Client: Which surface does the binder cover? The target is a GyrI-like domain-containing protein from an Ignavibacteriales bacterium.

Target sequence: MSQKIEIVDRDLQHTLEIRSQAAMMKMPAVIGAAFGKINNHMKEKQIACDFPPYVKYVNFSWDDAGGANKFFGYFRMLTYKWDMLIGFPVTNEQIGTGEIKSGKIEKGKYLQTLHKGPYRKVGETYKVLIAYMKENKLKAKNECLEIYLNDPDTTKQDDLETLVLIPLE

Starting minibinder: MLYVRLEIKFYRAPDGSRRARLYVAEDEDEDFDEDPKDTFHPSEEQADALEDALDAGDPEEISDVLQSISDDLENR

The predicted pose of the binder on its target:
């Protein structure tokens, strides 16, 4: 079964988000804490939580992310700190408090595909997307977006769905 | 984001220094390869801290110790 890859136009989406940096092994804790903080804020401000949460990775190089990094090895992969915007889409622009900031998912063209399965296997989906971009001579911004469509607490690992989006230039 | 399973084995080089071998499996069904994916050089204190973190099963503590080792190497 082949994975469907498509280019879509998306409209601007307002968000509330926390910017954070974490190495790979810390990500579950950092992302979970950020989601909890934003959920509590939205409850307190009576902001409806109608959309699935996301993480946007920023300020990286697709060259580094796309291949086995022979210069750095696995030790460097484990210690690389990813720059992240962790958040929830909201219907209307919202003002944040403290570390919670008003953010957005920009209007534009995105390469997207659905990753079905455990989060630990998402690297396979990125390999497919990187190969697709090279084959089709697509230029991507140094960002990517993951939208977590279902709740890992109530969903079997093989049934997890993560929408992966790469903004195109 | 990439998730991996890790195993770290320590040994002493002939010069007496502590060294660590990093073994990685990228699939939950996969056995670790016989060859390590990487080798790195902790201080004695860092190796002790890493062993403690591994015994505790604390990924954040493991990450913190690995980061300290990485920072030392970059500052040399």
């Amino acid at each position: 079964m082949s994975q469907k890859i498509e280019i879509v136009d998306r409209d601007l989406q307002h968000t509330l988000e926390i910017r954070s940096q974490a190495a790979m092994m810390k990500m579950p804790a950092v992302i979970g804490a950020a989601f909890g903080k934003i959920n509590n804020h939205m409850k307190e401000k009576q902001i409806a939580c109608d959309f699935p949460p996301y993480v946007k990775y920023v300020n990286f190089s697709w060259d580094d992310a796309g291949g086995a990094n022979k210069f750095f090895g696995y030790f460097r992969m484990l210690t690389y700190k990813w720059d992240m915007l962790i958040g929830f889409p909201v219907t209307n622009e919202q003002i944040g408090t403290g570390e919670i900031k008003s953010g957005k998912i920009e209007k534009g063209k995105y390469l997207q595909t659905l990753h079905k399965g455990p989060y630990r296997k998402v690297g396979e989906t990125y390999k497919v997307l990187i190969a697709y971009m090279k084959e089709n001579k697509l230029k991507a911004k140094n960002e990517c977006l993951e939208i977590y469509l279902n709740d890992p607490d109530t969903t079997k690992q093989d049934d997890l769905e993560t929408l992966v989006l790469i903004p195109l230039e | 984001m990439l998730y991996v399973r890790l195993e770290i084995k320590f040994y002493r080089a002939p010069d007496g220094s502590r060294r660590a071998r990093l073994y990685v499996a990228e699939d939950e069904d996969e056995d670790f390869d016989e060859d390590p994916k990487d080798t790195f050089h902790p201080s004695e204190e860092q190796a002790d801290a890493l062993e403690d973190a591994l015994d505790a099963g604390d990924p954040e503590e493991i990450s913190d110790v690995l980061q300290s080792i990485s920072d030392d190497l970059e500052n040399r």

Consultant: It covers mostly helical surface, where the target's Met24, Met25, Tyr74, Phe75 and Leu78 offer nonpolar contacts alongside its positively charged Lys26 and Arg120. All structures and binding changes here are computed, not measured.

Client: What does Tyr3His + Ser70Ala do to the binder?

Consultant: Computed binding falls sharply, leaving no reliable pose. Tyr3 lies against the target's Tyr119 and Arg120, and Ser70 hydrogen-bonds to its Arg76. A smaller ring or the missing hydroxyl could be responsible.

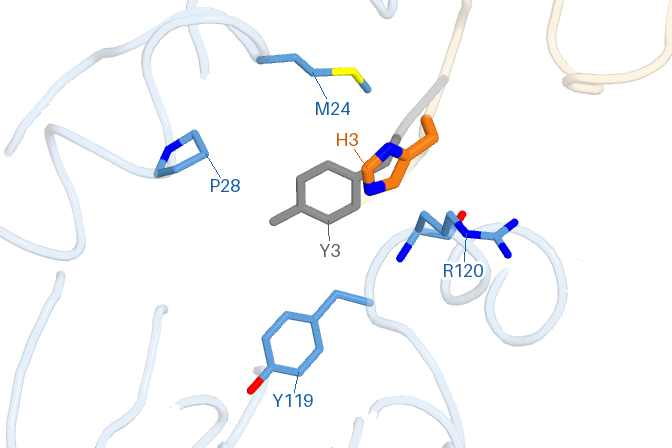
Tyr3His near the target's Tyr119 and Arg120, with the old side chain gray, the new orange and target residues blue. These views use one predicted model apiece and draw its polar contacts as dashes; a bond that most other predictions lack is treated as absent in the text.

Client: And Leu2Ile + Leu6Lys + Leu66Met?

Consultant: It ranks far lower than the start, with no dependable placement. Leu6, on the binder's first strand, touches the target's Met25 and Leu78, so a charge there is a plausible culprit.

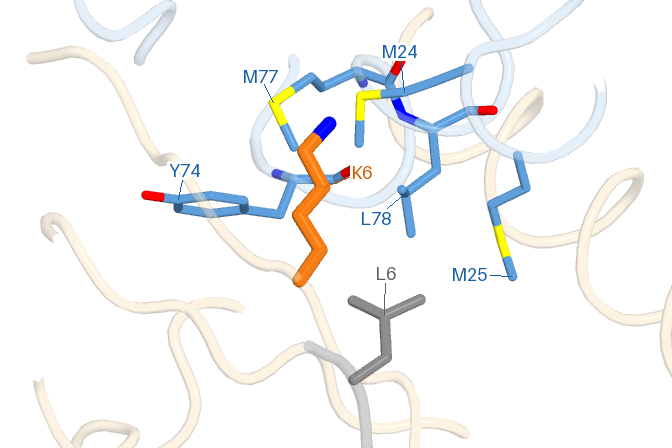
Leu6Lys, overlaid on the earlier pose, near the target's Met25 and Leu78.

Client: How about Leu2Phe + Lys37His + Phe40Ile?

Consultant: Computed binding goes up, making this the running best. Leu2 only grazes the target, whereas Phe2 reaches its Trp82, perhaps because the larger ring fills more space. Ile40 keeps contact with the target's Phe75, while His37 largely gives up its Tyr74. The substitutions share the credit.

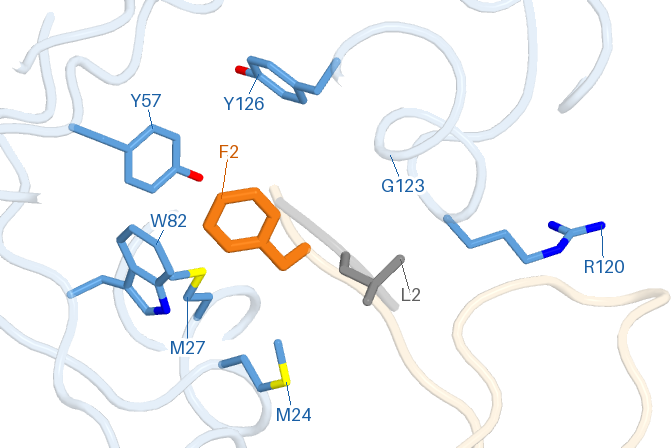
Leu2Phe among the target's Met24, Met27, Tyr57, Trp82 and Tyr126.

Client: Building on that, Glu28Asp + Leu66Met + Gln67Leu?

Consultant: This ranks lower. Asp28 preserves the salt bridge to the target's Arg120, Met66 still meets its Phe75 and Leu78, and Leu67 adds its Thr79. The binder's Asp38 loses the target's Gly73, but the contacts hardly explain the decline.

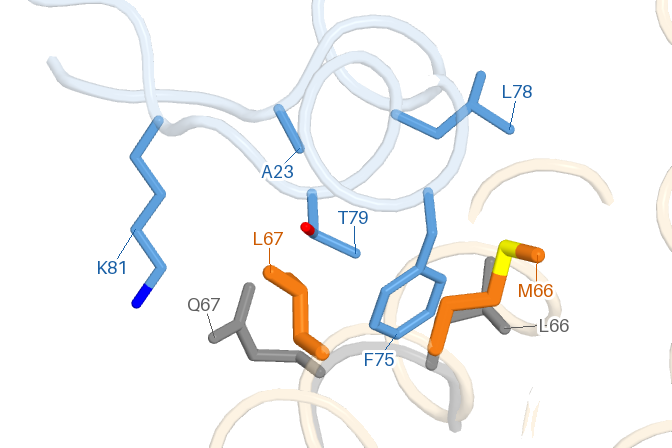
Leu66Met + Gln67Leu beside the target's Phe75, Leu78, Thr79 and Lys81.

Client: What about Asp38Glu + Leu66Ala + Ile69Val?

Consultant: Computed binding drops steeply, and the pose becomes uncertain. Asp38 hydrogen-bonds to the target's backbone at Tyr74 and Phe75, a geometry that a longer side chain may spoil. The other substitutions shrink helix residues resting on that same Phe75.

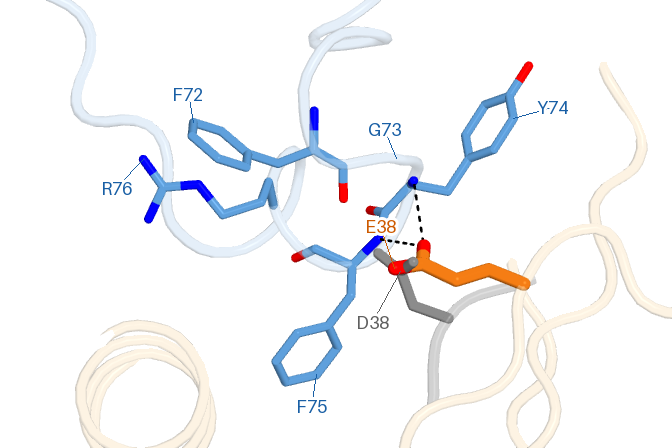
Asp38Glu by the target's Gly73, Tyr74 and Phe75.

Client: Val24Phe + Ile69Glu?

Consultant: The pair ranks much lower, without a trustworthy pose. The binder's Val24 fits against the target's Tyr74 and Met77, where a ring may crowd, and Glu69 would put a charge by its Phe75.

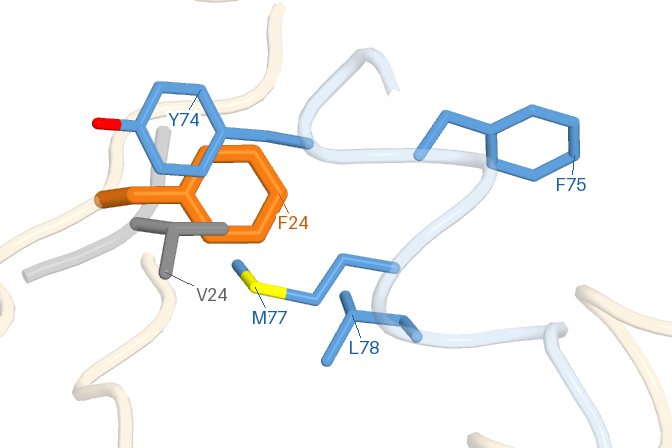
Val24Phe near the target's Tyr74 and Met77.

Client: What happens with Glu26Arg + Asp27Lys + Asp64Ser?

Consultant: Down goes computed binding, by a wide margin, and the placement is unclear. Asp27 sits near the target's like-charged Glu124, so lysine might seem suitable. However, Ser64 cannot keep the salt bridge to its Lys26, and its nearby Arg120 may repel the new positive charges.

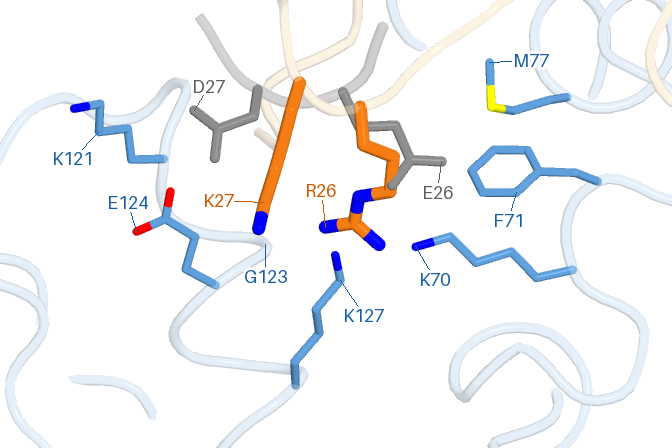
Glu26Arg + Asp27Lys, overlaid on the earlier pose, near the target's Lys121, Glu124 and Lys127.

Client: And Glu7Lys + Pro36Asp?

Consultant: It ranks higher and becomes the running best. Pro36 has no stable target contact, but Asp36 hydrogen-bonds and nestles against the target's Tyr74. Position 7 makes no lasting contact either way, so Asp36 is the likelier contributor, though it is not tested alone.

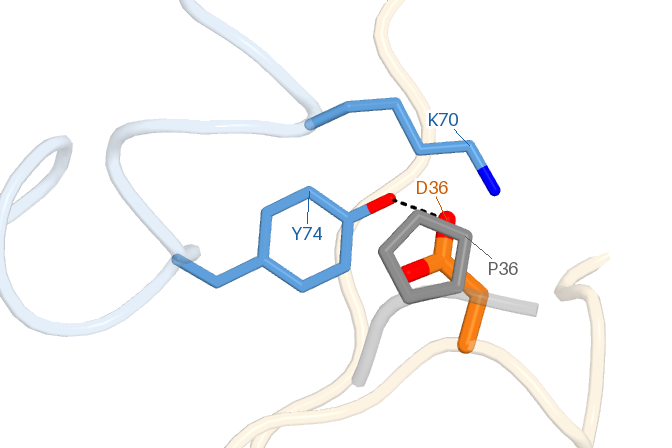
Pro36Asp with the target's Lys70 and Tyr74.

Client: From there, Leu6Glu + Ile40Val + Ile69Pro?

Consultant: There is a large fall in computed binding. Glu6 still touches the target's Met25 and Leu78, but brings charge to nonpolar neighbours, and Val40 keeps its Phe75. Pro69 and the binder's Ser70 both lose that ring, possibly because proline distorts their helix.

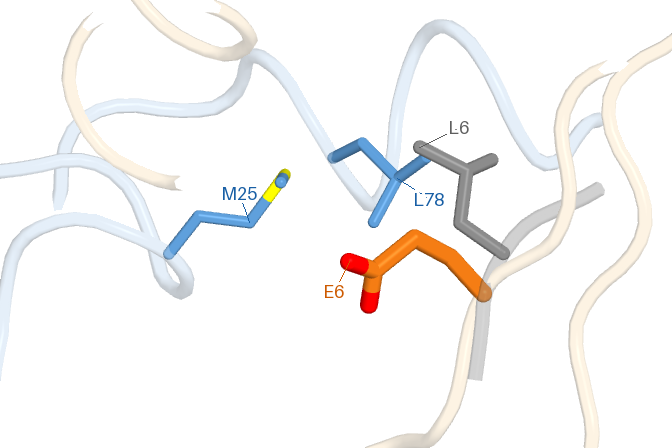
Leu6Glu against the target's Met25 and Leu78.

Client: How does Leu22Gln + Glu26Asp fare?

Consultant: It ranks far lower, with no convincing pose. Gln22 makes a strand contact with the target's Phe75 polar, and the shorter Asp26 may miss the hydrogen bond Glu26 makes to its Asn69.

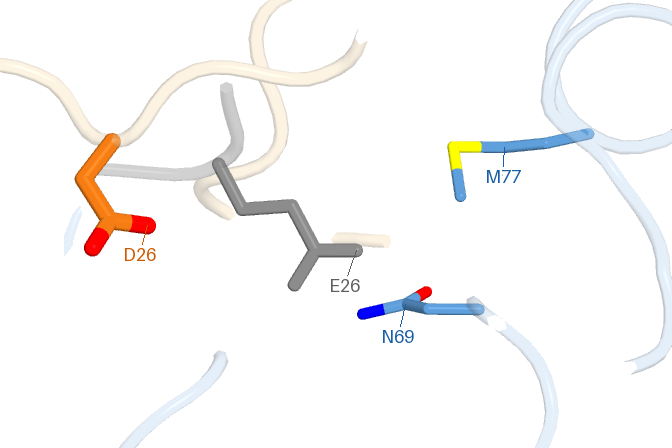
Glu26Asp, overlaid on the earlier pose, near the target's Asn69 and Met77.

Client: Asp27Trp + Ile62Ala + Leu66Val?

Consultant: Computed binding plunges, and no clear pose emerges. Trp27 forfeits a salt bridge to the target's Lys121. Ile62 covers its Met25 and Leu66 its Phe75 and Leu78, so smaller side chains probably leave gaps.

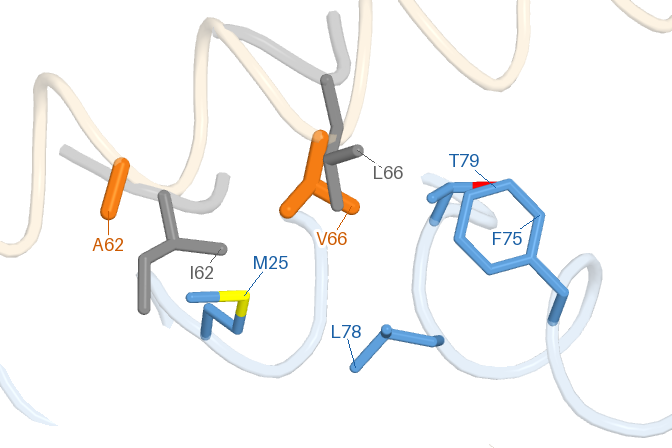
Leu66Val + Ile62Ala facing the target's Met25, Phe75 and Leu78.

Client: What of Glu51Arg + Leu54Ala + Ser63Asp?

Consultant: Computed binding rises, and this is carried forward as the running best. Ser63 merely touches the target's Lys26, while Asp63 adds a salt bridge. The binder's Gln67 also gains a hydrogen bond to the backbone of the target's Thr79. Positions 51 and 54 make no persistent contact, though indirect effects remain possible.

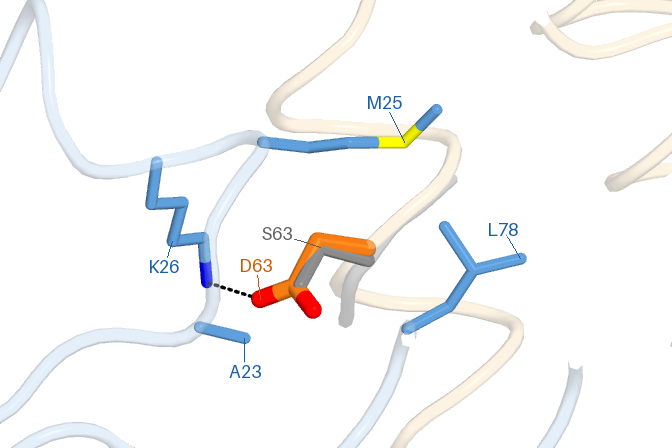
Ser63Asp beside the target's Met25 and Lys26.

Client: On that design, Tyr3Phe + Ile40Phe + Asp63Gly?

Consultant: It ranks much lower. Phe3 keeps the target's Arg120 but loses its Pro28 and Tyr119, while Phe40 still meets its Phe75. Gly63 gives up the salt bridge and may loosen the helix. The binder's Phe2 also leaves the target's Trp82.

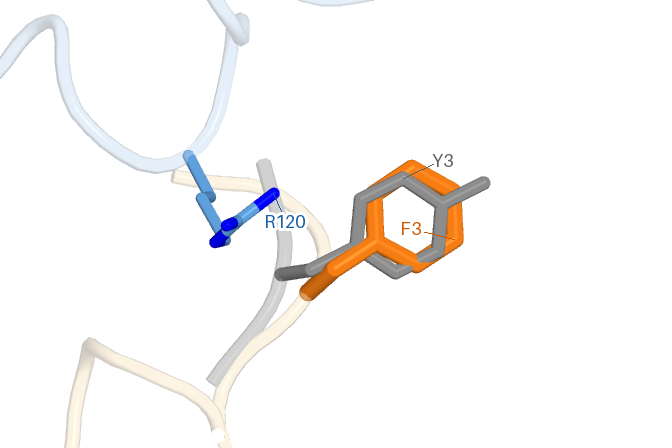
Tyr3Phe by the target's Arg120, with the old binder overlaid on the new pose.

Client: And Val4Trp + Leu6Ala + Asp63Phe?

Consultant: Computed binding goes far down, with the pose unresolved. Tryptophan may be too bulky where Val4 meets the target's Met24 and Met77. Ala6 offers less nonpolar surface, and Phe63 cannot pair with the charge on the target's Lys26.

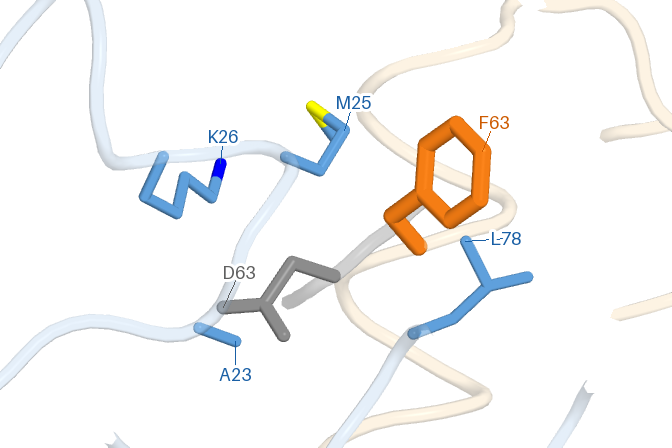
Asp63Phe near the target's Met25 and Lys26.

Client: What about Val4Asn + Asp27Phe + Leu66Lys?

Consultant: This ranks far below the running best and lacks a credible pose. Asp27 has no regular contact by now, so suspicion falls on Asn4 and Lys66, which put polar groups where the binder covers the target's methionines, Phe75 and Leu78.

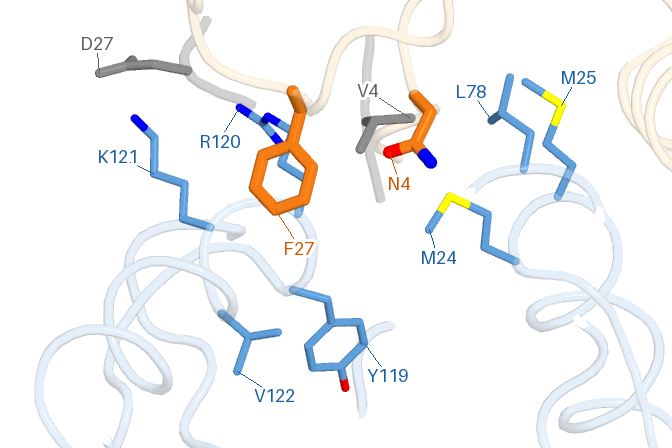
Val4Asn + Asp27Phe, overlaid on the earlier pose, near the target's Met24, Arg120 and Lys121.

Client: Glu26Pro + Pro59Lys + Asp63Glu?

Consultant: Computed binding declines heavily. Glu63 retains the salt bridge to the target's Lys26, but Pro26 trades one with its Lys127 for contact with its Tyr74, and Lys59 only brushes its Met25. The binder shifts, taking Phe2 off the target's Met24 and Trp82.

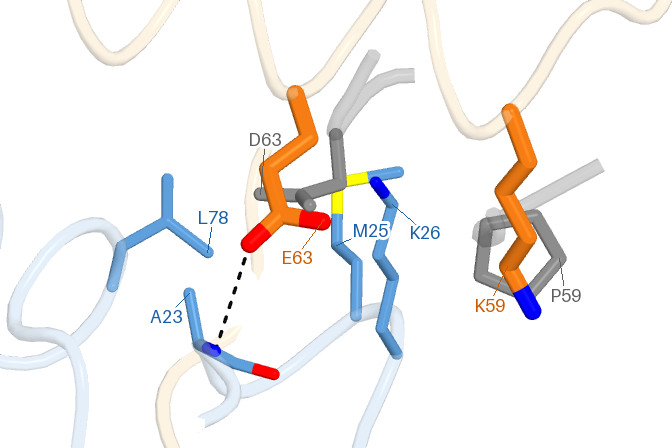
Asp63Glu + Pro59Lys near the target's Met25 and Lys26.

Client: And Phe2Asp + Leu22Ile + Asp63Gln?

Consultant: The variant ranks far lower. Asp2 gains a salt bridge to the target's Arg120 but abandons its Met24, Met27, Tyr57, Trp82 and Tyr126. Ile22 keeps the target's Phe75, and Gln63 exchanges its salt bridge for hydrogen bonds to the target's backbone. The new polar contacts apparently cannot offset the losses.

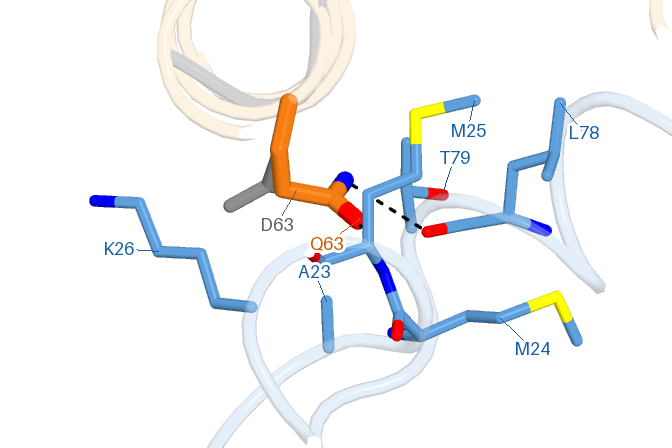
Asp63Gln among the target's Met24, Met25, Lys26 and Leu78.

Client: Which design is best overall?

Consultant: The one combining Leu2Phe + Lys37His + Phe40Ile, Glu7Lys + Pro36Asp and Glu51Arg + Leu54Ala + Ser63Asp. It ranks far higher than the start, with a confidently predicted interface.

Final sequence: MFYVRLKIKFYRAPDGSRRARLYVAEDEDEDFDEDDHDTIHPSEEQADALRDAADAGDPEEIDDVLQSISDDLENR

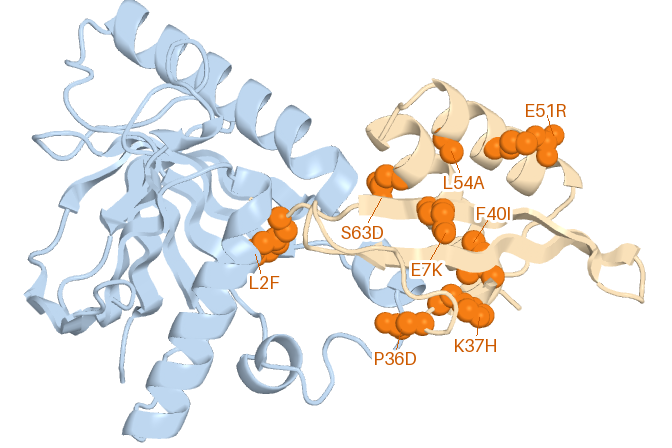
The whole final complex, with the target pale blue, the binder pale orange and side chains differing from the start as orange spheres.

Client: So what does this target want from a binder?

Consultant: Every trial combines substitutions, so individual preferences are inferences. The predictions favor an aromatic Phe2 in the target's cluster around Trp82, with Tyr3 against its Tyr119 and Arg120. They favor nonpolar binder residues at 4, 6, 22, 24, 40, 62, 66 and 69, covering the target's Met24, Met25, Tyr74, Phe75, Met77 and Leu78.

Around that core they favor acids: Asp36 and Asp38 hydrogen-bonding around the target's Tyr74, Glu28 pairing with its Arg120, and Asp63 and Asp64 with its Lys26. They weigh against putting charges into the nonpolar patch, shrinking its side chains, adding bulk at binder positions 4 or 24, or placing proline at 69.